# Fitting a nanobody to a metal-binding protein from Photobacterium

Let's begin with the surface that the nanobody covered on its target, a metal-binding protein from Photobacterium. It consisted of a helix bearing both polar and hydrophobic side chains, the edge of another helix, and a short strand flanked by loops. All the structures and binding outcomes here came from computation, and none was measured.

The target sequence: MNTFHAHDILNLLIESDTPYTLATLKTEVVDKFGADATFYTCKLKDLSIEQLLQFFVEKNKVTINDDIVTANIANMCHH

The starting nanobody, our binder: QVQLQESGGGLVQPGGSLRLSCAASGDISGFQMTGWYRQSPGKQRELVATILGRSLTNHVYSVKGRFTISRENAKNAWYLQMNSLKPEDTGVYYCHAIKNEDNGSWGQGTQVTVSS

The two are predicted to dock like this:
Amino acid sequence: MNTFHAHDILNLLIESDTPYTLATLKTEVVDKFGADATFYTCKLKDLSIEQLLQFFVEKNKVTINDDIVTANIANMCHH
Amino acid sequence: QVQLQESGGGLVQPGGSLRLSCAASGDISGFQMTGWYRQSPGKQRELVATILGRSLTNHVYSVKGRFTISRENAKNAWYLQMNSLKPEDTGVYYCHAIKNEDNGSWGQGTQVTVSS
Repeated sequence: MNTFHAHDILNLLIESDTPYTLATLKTEVVDKFGADATFYTCKLKDLSIEQLLQFFVEKNKVTINDDIVTANIANMCHH
Repeated sequence: QVQLQESGGGLVQPGGSLRLSCAASGDISGFQMTGWYRQSPGKQRELVATILGRSLTNHVYSVKGRFTISRENAKNAWYLQMNSLKPEDTGVYYCHAIKNEDNGSWGQGTQVTVSS
């Protein structure tokens, strides 16, 4: 099972020419990283994509409006 | 600030079912996240289930397959169907929502007690 940095998901959102919905983002994540991919942050590990997106909303890393997912670039990573 | 009110708690035997409801004071169609948390005596409040946007659900492992979160925008409400209840599910259940950004809103809680 492969694990990826949470920033890879933020990069997908930032680099996309078209907006992702929650549904299209989940499909893209499965296509790029695999159905069993997990994600980690500086402090959290073994997150599913759903758990990661929940974390991003709670920390204002993303905003969800009408199921469209937008990254908040100013709040990316702190060390 | 939107007001949230839980209902549907109570006393139930192990293996039983309950359905919790959260009523919001206003339109929920734009909410980023809606969910349910619980707090057992002496412990921190912990996640049970959430819906991101309109339909993307997340359940913690201990309730997956037994609990189902759902949301009805037309009724400004969301629900937690709890089946196959166990004594360890006992606690105060709080509904939670994030509409715009940080902090979110909480209900006052409803007691769920699973005991024979």

Numbering runs sequentially along each chain and follows no antibody scheme. Each trial was made on the best design so far and compared with it.

## Trial 1: Q to Y at position 32

With tyrosine at this CDR1 position, the nanobody was predicted to bind worse. Its Q32 had rested against target V57, T63 and I64 and hydrogen-bonded to the I64 backbone. A rigid ring might not reproduce that bond, but the variant could not be placed reliably, so this remained a guess. Glutamine stayed.

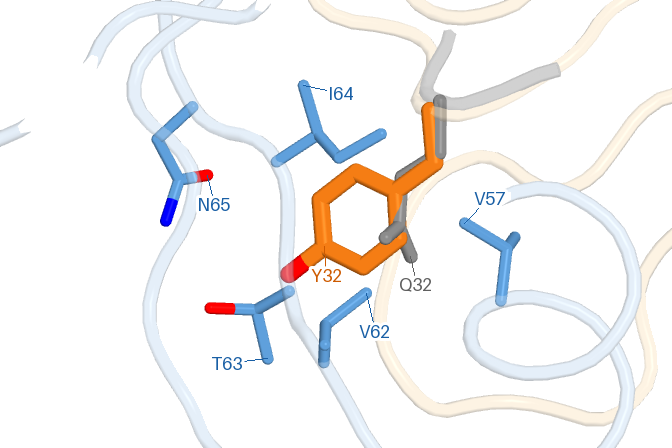
Q to Y at position 32, with the old side chain gray, the new one orange, and target residues including V57, T63 and I64 blue. These views use one predicted model apiece and draw its polar contacts as dashes; the text goes by what most predictions agree on, which may be fewer bonds.

## Trial 2: N to D at position 58

This CDR2 replacement was computed to be unfavorable and was dropped. Binder N58 had leaned on target E50 and hydrogen-bonded to target Q54. The aspartate only grazed target S48 and Q51, and binder T50 lost its own bond to Q54. Exchanging an amide for a negative charge beside a glutamate probably disturbed this polar network.

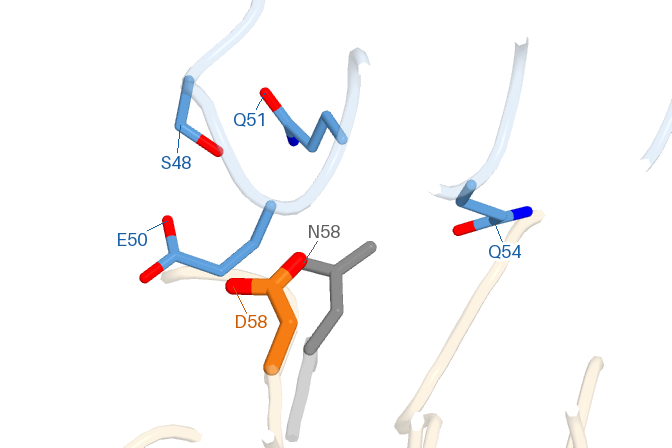
N to D at position 58, with target S48, E50, Q51 and Q54.

## Trial 3: L to M at position 56

With methionine here in CDR2, the nanobody was predicted to bind better. Binder L56 had touched target L22 and E50, and M56 kept both while reaching target K26 and L53. Its longer, flexible chain probably settled more fully against the leucines and the carbon stems of the charged residues. M56 was carried forward.

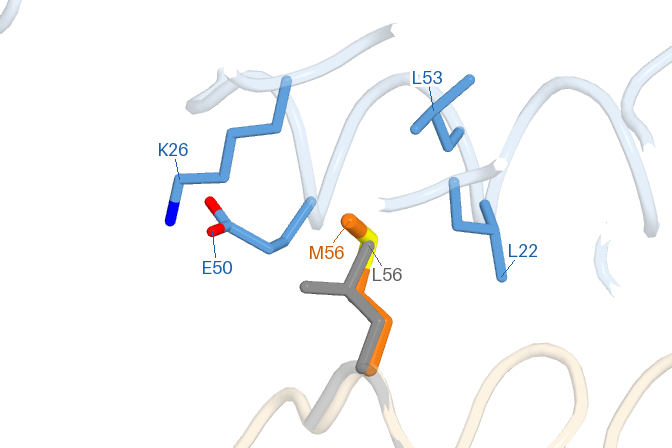
L to M at position 56, with target L22, K26, E50 and L53.

## Trial 4: M to L at position 33

Leucine at this CDR1 site was superior by the score and was kept. Binder M33 had contacted target Q54 and E58, whereas L33 touched only Q54. The gains lay elsewhere: binder Y37 hydrogen-bonded to target Q54, binder L52 met target V57, and binder N58 bonded to the backbone of target E50. A shorter side chain may have let its neighbors seat more closely.

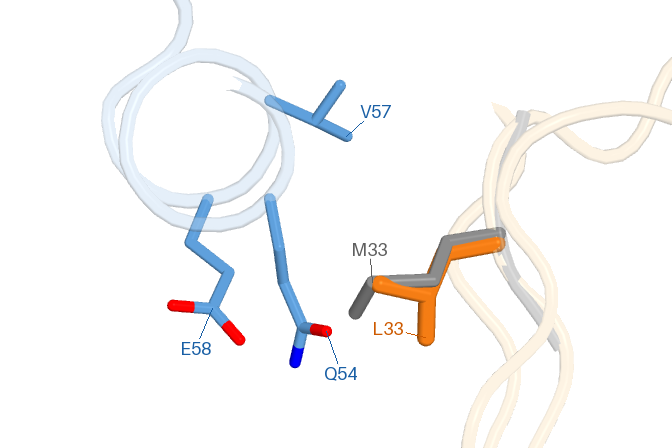
M to L at position 33, with target Q54, V57 and E58.

## Trial 5: I to R at position 98

Arginine at this CDR3 position left predicted binding about the same, so isoleucine stayed. Binder I98 had lain against target V57 and E58. R98 retained only E58 and formed no salt bridge with it. Perhaps general charge attraction offset the lost hydrophobic contact.

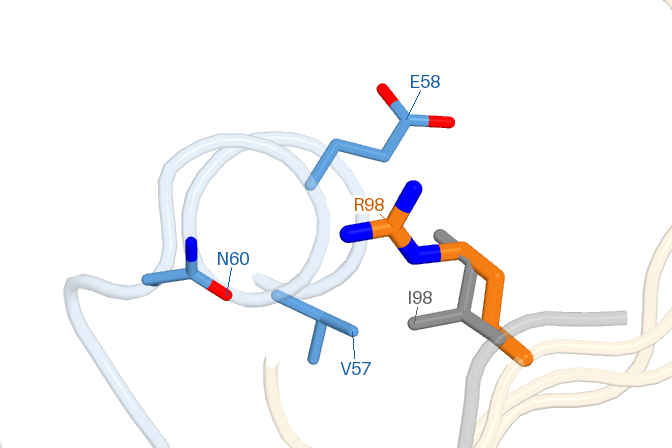
I to R at position 98, with target V57, E58 and N60.

## Trial 6: S to R at position 55

Putting arginine at this CDR2 site was computed to be unfavorable, and serine remained. Binder S55 had brushed target D67, while R55 found no lasting partner despite the nearby acid. So small a change in contacts did not readily explain the outcome.

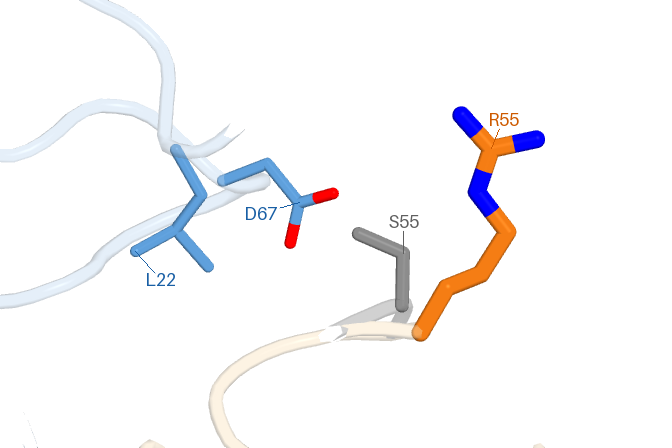
S to R at position 55, with target L22 and D67.

## Trial 7: L to M at position 33, L to I at position 52, I to V at position 98, G to E at position 104

This combination, spread across the three CDRs, was inferior by the score and was set aside. Binder M33 touched target Q54 and V57, and binder I52 traded target V57 and I64 for L22 and E50. In CDR3, the shorter V98 lost hold of target V57 and E58, and E104 made no stable contact. Binder N58 also lost its bond to the backbone of target E50. The losses may have outweighed the gains, but no single replacement could be blamed.

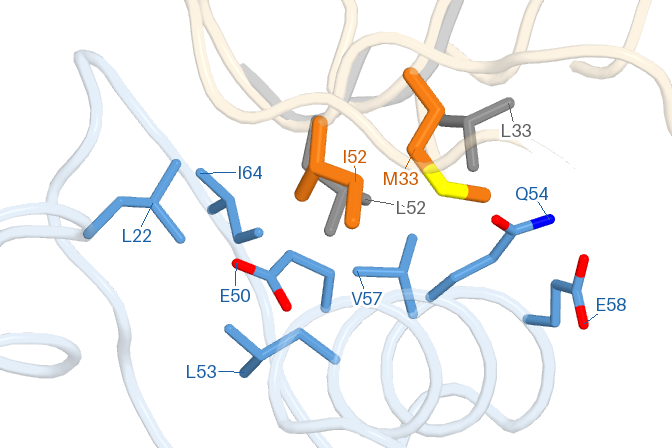
L to I at position 52 and L to M at position 33, with target residues including L22, E50, Q54 and V57.

## Trial 8: T to R at position 50

The nanobody was predicted to bind far worse with arginine at this CDR2 position. Binder T50 had nestled against target Q54 and hydrogen-bonded to it. The variant gave no trustworthy binding arrangement, plausibly because a long, charged chain could not fit where threonine had. T50 was retained.

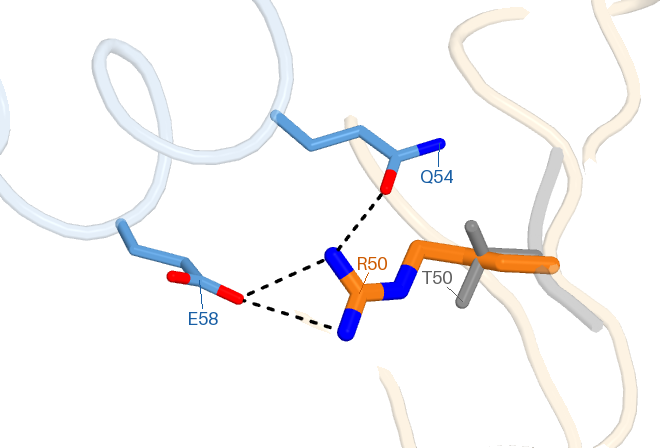
T to R at position 50, with target Q54 and E58.

## Trial 9: T to S at position 50, G to Y at position 53, R to K at position 54, E to I at position 101

Together these were computed to be highly unfavorable and were discarded. In CDR2, binder T50 had bonded to target Q54, binder G53 had skimmed target L22, I64 and D67, and binder R54 had made a backbone hydrogen bond with D67. In CDR3, E101 had touched target N60. Tyrosine may have crowded the loop, but the variant's placement was uncertain and the effects could not be separated.

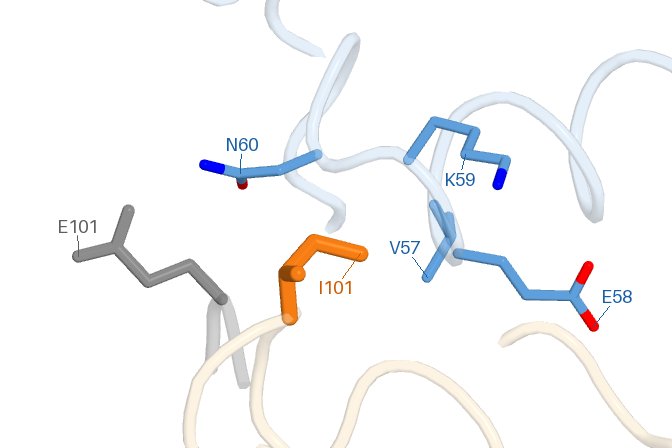
E to I at position 101, with the variant laid onto the earlier design's pose beside target V57, E58, K59 and N60.

## Trial 10: Q to M at position 32, R to K at position 54, T to N at position 57, E to T at position 101

By the score, this set was far inferior, and none of it was kept. No dependable complex emerged. Methionine could not supply the side-chain hydrogen bond from binder Q32 to the backbone of target I64, which offered one possible cause. The other replacements altered binder residues that had touched target D67, N60 and, faintly, E50, so they could also have contributed.

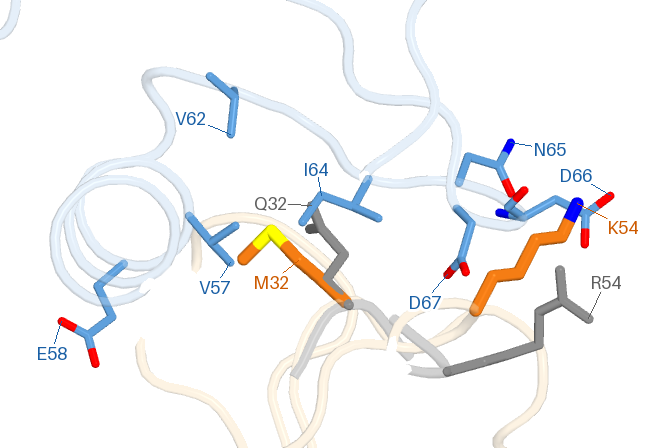
Q to M at position 32 and R to K at position 54, overlaid on the earlier pose near target V57, I64, D66 and D67.

## Trial 11: G to E at position 104

Glutamate alone at this CDR3 site was computed to be roughly neutral and was not adopted. Neither residue engaged the target persistently. Elsewhere, binder Y37 lost its bond to target Q54, binder N58 its bond to the target E50 backbone, and binder I98 its contact with target V57. Those interactions may therefore have mattered little.

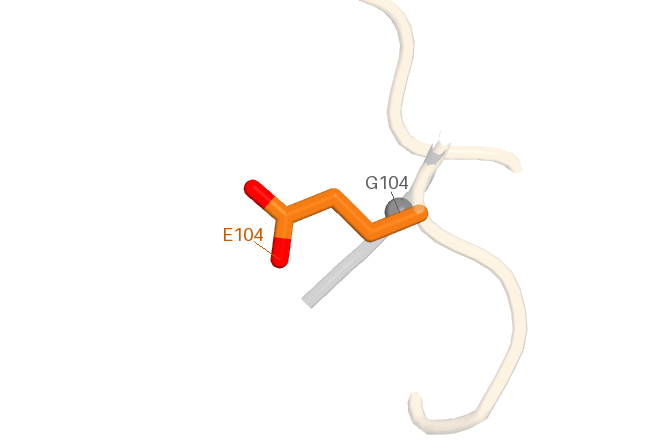
G to E at position 104, with no target residue near enough to draw.

## Trial 12: N to D at position 103

Predicted binding was essentially unchanged by aspartate here, and asparagine stayed. This CDR3 position had no regular target partner before or after, which probably explained why it tolerated a new charge.

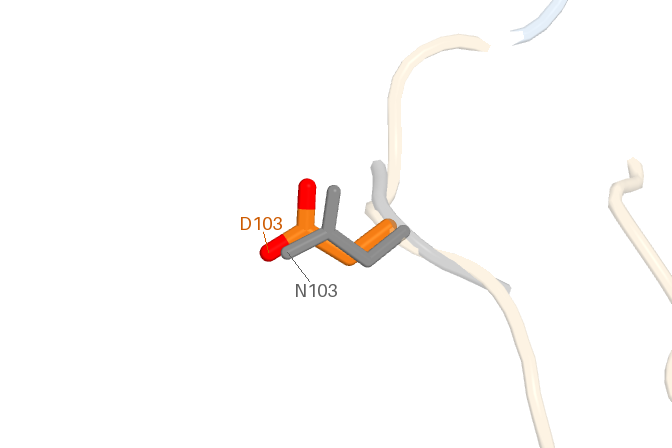
N to D at position 103, with no target residue within drawing range.

## Trial 13: N to I at position 58

Isoleucine at this CDR2 position was inferior by the score and was dropped. Binder N58 had hydrogen-bonded to target Q54 and to the backbone of target E50 and Q51. I58 still touched E50 and Q54, but its side chain could form no such bonds.

Binder L33, Y37 and L47 gained contacts, while binder L52 and M56 each lost some packing. Taken with the aspartate trial, this suggested that the site favored a neutral amide able to donate hydrogen bonds.

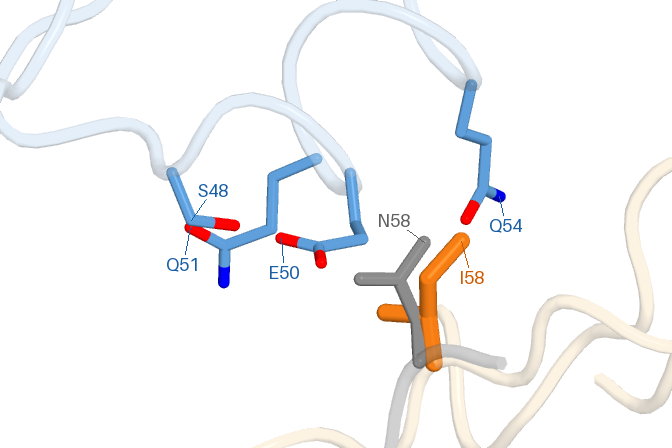
N to I at position 58, with target S48, E50, Q51 and Q54.

## Trial 14: L to T at position 33, G to E at position 53, R to G at position 54, N to Y at position 58

This variant was predicted to bind much worse and was abandoned. Its position on the target was unresolved. It removed binder N58's amide and binder R54's side chain, shortened binder L33 beside target Q54, and introduced an acid where glycine had approached target D67. Any of these could have hurt.

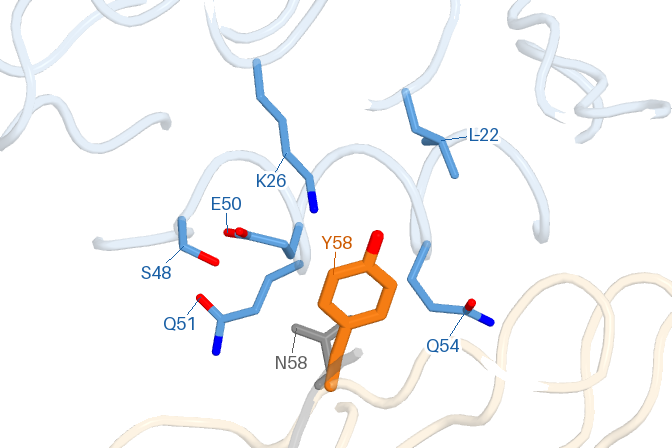
N to Y at position 58, with target residues including E50, Q51 and Q54.

## Trial 15: G to N at position 53

This single CDR2 replacement was computed to be strongly unfavorable, so glycine remained. Binder G53 had made only glancing contact with target L22, I64 and D67, yet with asparagine no reliable complex was found. Glycine may have allowed a close approach, or a backbone turn that other residues adopt poorly.

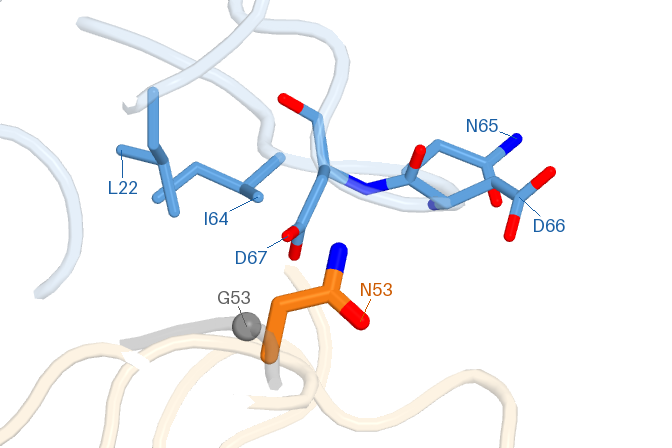
G to N at position 53, superimposed on the earlier pose near target L22, I64 and D67.

## Trial 16: G to Q at position 53, S to D at position 55, M to D at position 56, T to I at position 57

With these CDR2 replacements, the design was far inferior by the score and went no further. Its contacts could not be established. Besides losing the glycine, it put a charge where binder M56 had lain against target L22, E50 and L53, and another near target D67. Repulsion and lost hydrophobic packing were plausible causes, though neither was isolated.

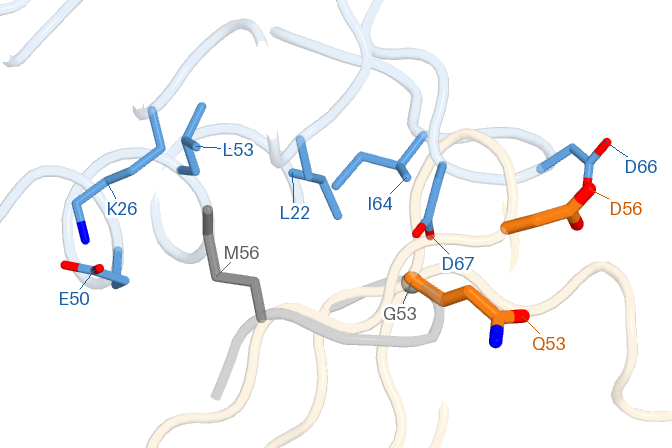
M to D at position 56 and G to Q at position 53, laid onto the earlier pose near target L22, E50, L53 and D67.

## Trial 17: L to F at position 33, G to S at position 53, T to Q at position 57, E to Y at position 101

Here the nanobody was predicted to bind far worse, and the best design so far stood. Aromatic rings replaced the binder residues facing target Q54 and N60, glutamine replaced a threonine near target E50, and the CDR2 glycine gained a side chain. Crowding was possible, but there was no credible binding geometry to show it.

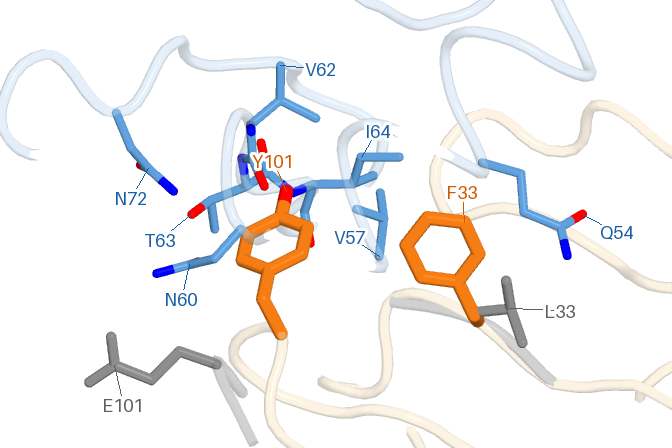
E to Y at position 101 and L to F at position 33, overlaid on the earlier pose near target Q54, V57 and N60.

## Trial 18: L to I at position 52, I to R at position 98, D to N at position 102, G to E at position 104

Together these were computed to be favorable, and all were carried forward. In CDR2, I52 kept target Q54 and exchanged target L53, V57 and I64 for L22 and E50. In CDR3, R98 lay along target E58 and hydrogen-bonded to its backbone and to target N60, while binder N102 and E104 had no lasting contacts. Binder L33 gained target V57, although binder Q32 lost target T63 and binder N58 lost its bond to the target E50 backbone.

The arginine's new bonds offered a tempting explanation. However, R98 and E104 had each been neutral alone, and I52 had appeared in an unfavorable set. The benefit may have depended on the combination, and N102 was never tested separately.

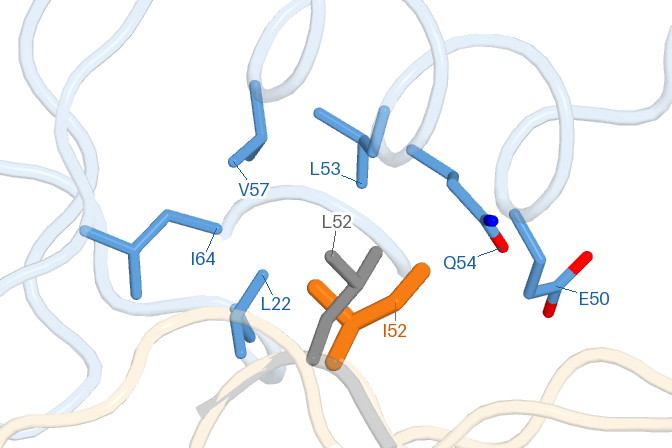
L to I at position 52, with target L22, E50, L53, Q54, V57 and I64.

## Trial 19: G to M at position 53

Methionine at this CDR2 site was far inferior by the score and was rejected. Binder M53 did press against target I64, N65 and D67, and binder I52 gained target L53. But binder R54 lost its packing against target D67, and binder R98 its bond to target N60. The added side chain probably reshaped the loop or shifted the nanobody, at a cost that the new contacts did not repay.

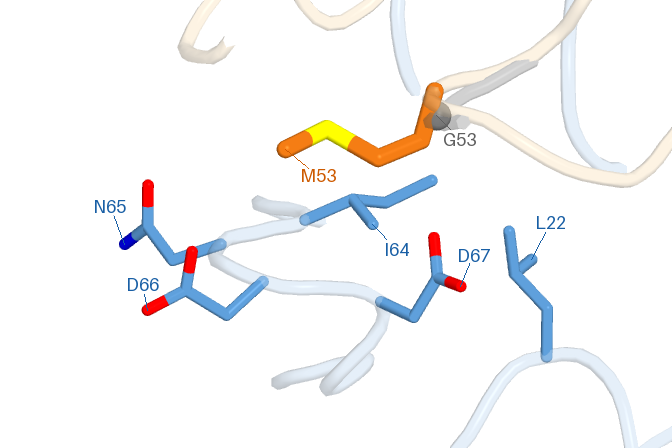
G to M at position 53, with target L22, I64, N65, D66 and D67.

## The resulting design

The best design overall came from trial 18 and was predicted to bind far better than the starting nanobody. It carried M to L at position 33, L to I at position 52, L to M at position 56, I to R at position 98, D to N at position 102 and G to E at position 104.

Its sequence: QVQLQESGGGLVQPGGSLRLSCAASGDISGFQLTGWYRQSPGKQRELVATIIGRSMTNHVYSVKGRFTISRENAKNAWYLQMNSLKPEDTGVYYCHARKNENNESWGQGTQVTVSS

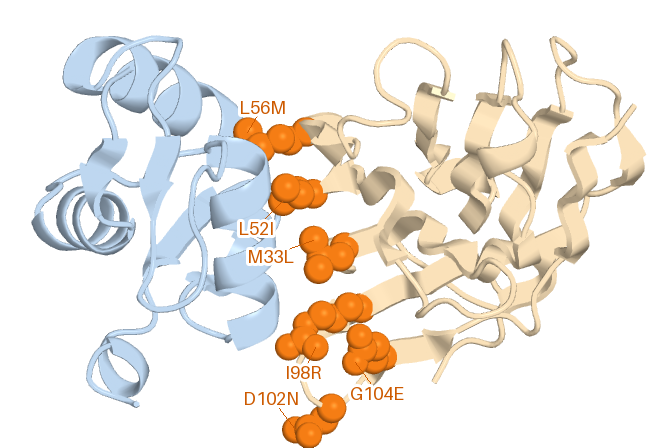
The whole final complex, with the target pale blue, the binder pale orange, and side chains that differ from the start as orange spheres.

## What this target wanted from a binder

In the confidently modelled final interface, binder L33, T50, I52 and N58 surrounded target Q54. The predictions favored compact hydrogen-bonding residues at binder positions 50 and 58, threonine and asparagine, with aliphatic ones alongside: leucine at 33, leucine or isoleucine at 52, and methionine at 56 reaching target L22 and L53.

Around that center, they favored polar partners. Binder Q32 bonded to the backbone of target I64, and binder R54 engaged target D67 and formed a salt bridge with target D66. Binder R98 and E101 both bonded to target N60, though arginine at 98 brought no gain alone, and positions 54 and 101 were never changed singly.

Above all, the predictions favored keeping glycine at binder position 53, since every variant without it fared far worse. They also argued against tyrosine at 32, arginine at 50 or 55, and aspartate or isoleucine at 58. Added negative charge was tolerated at binder positions 103 and 104, away from the target.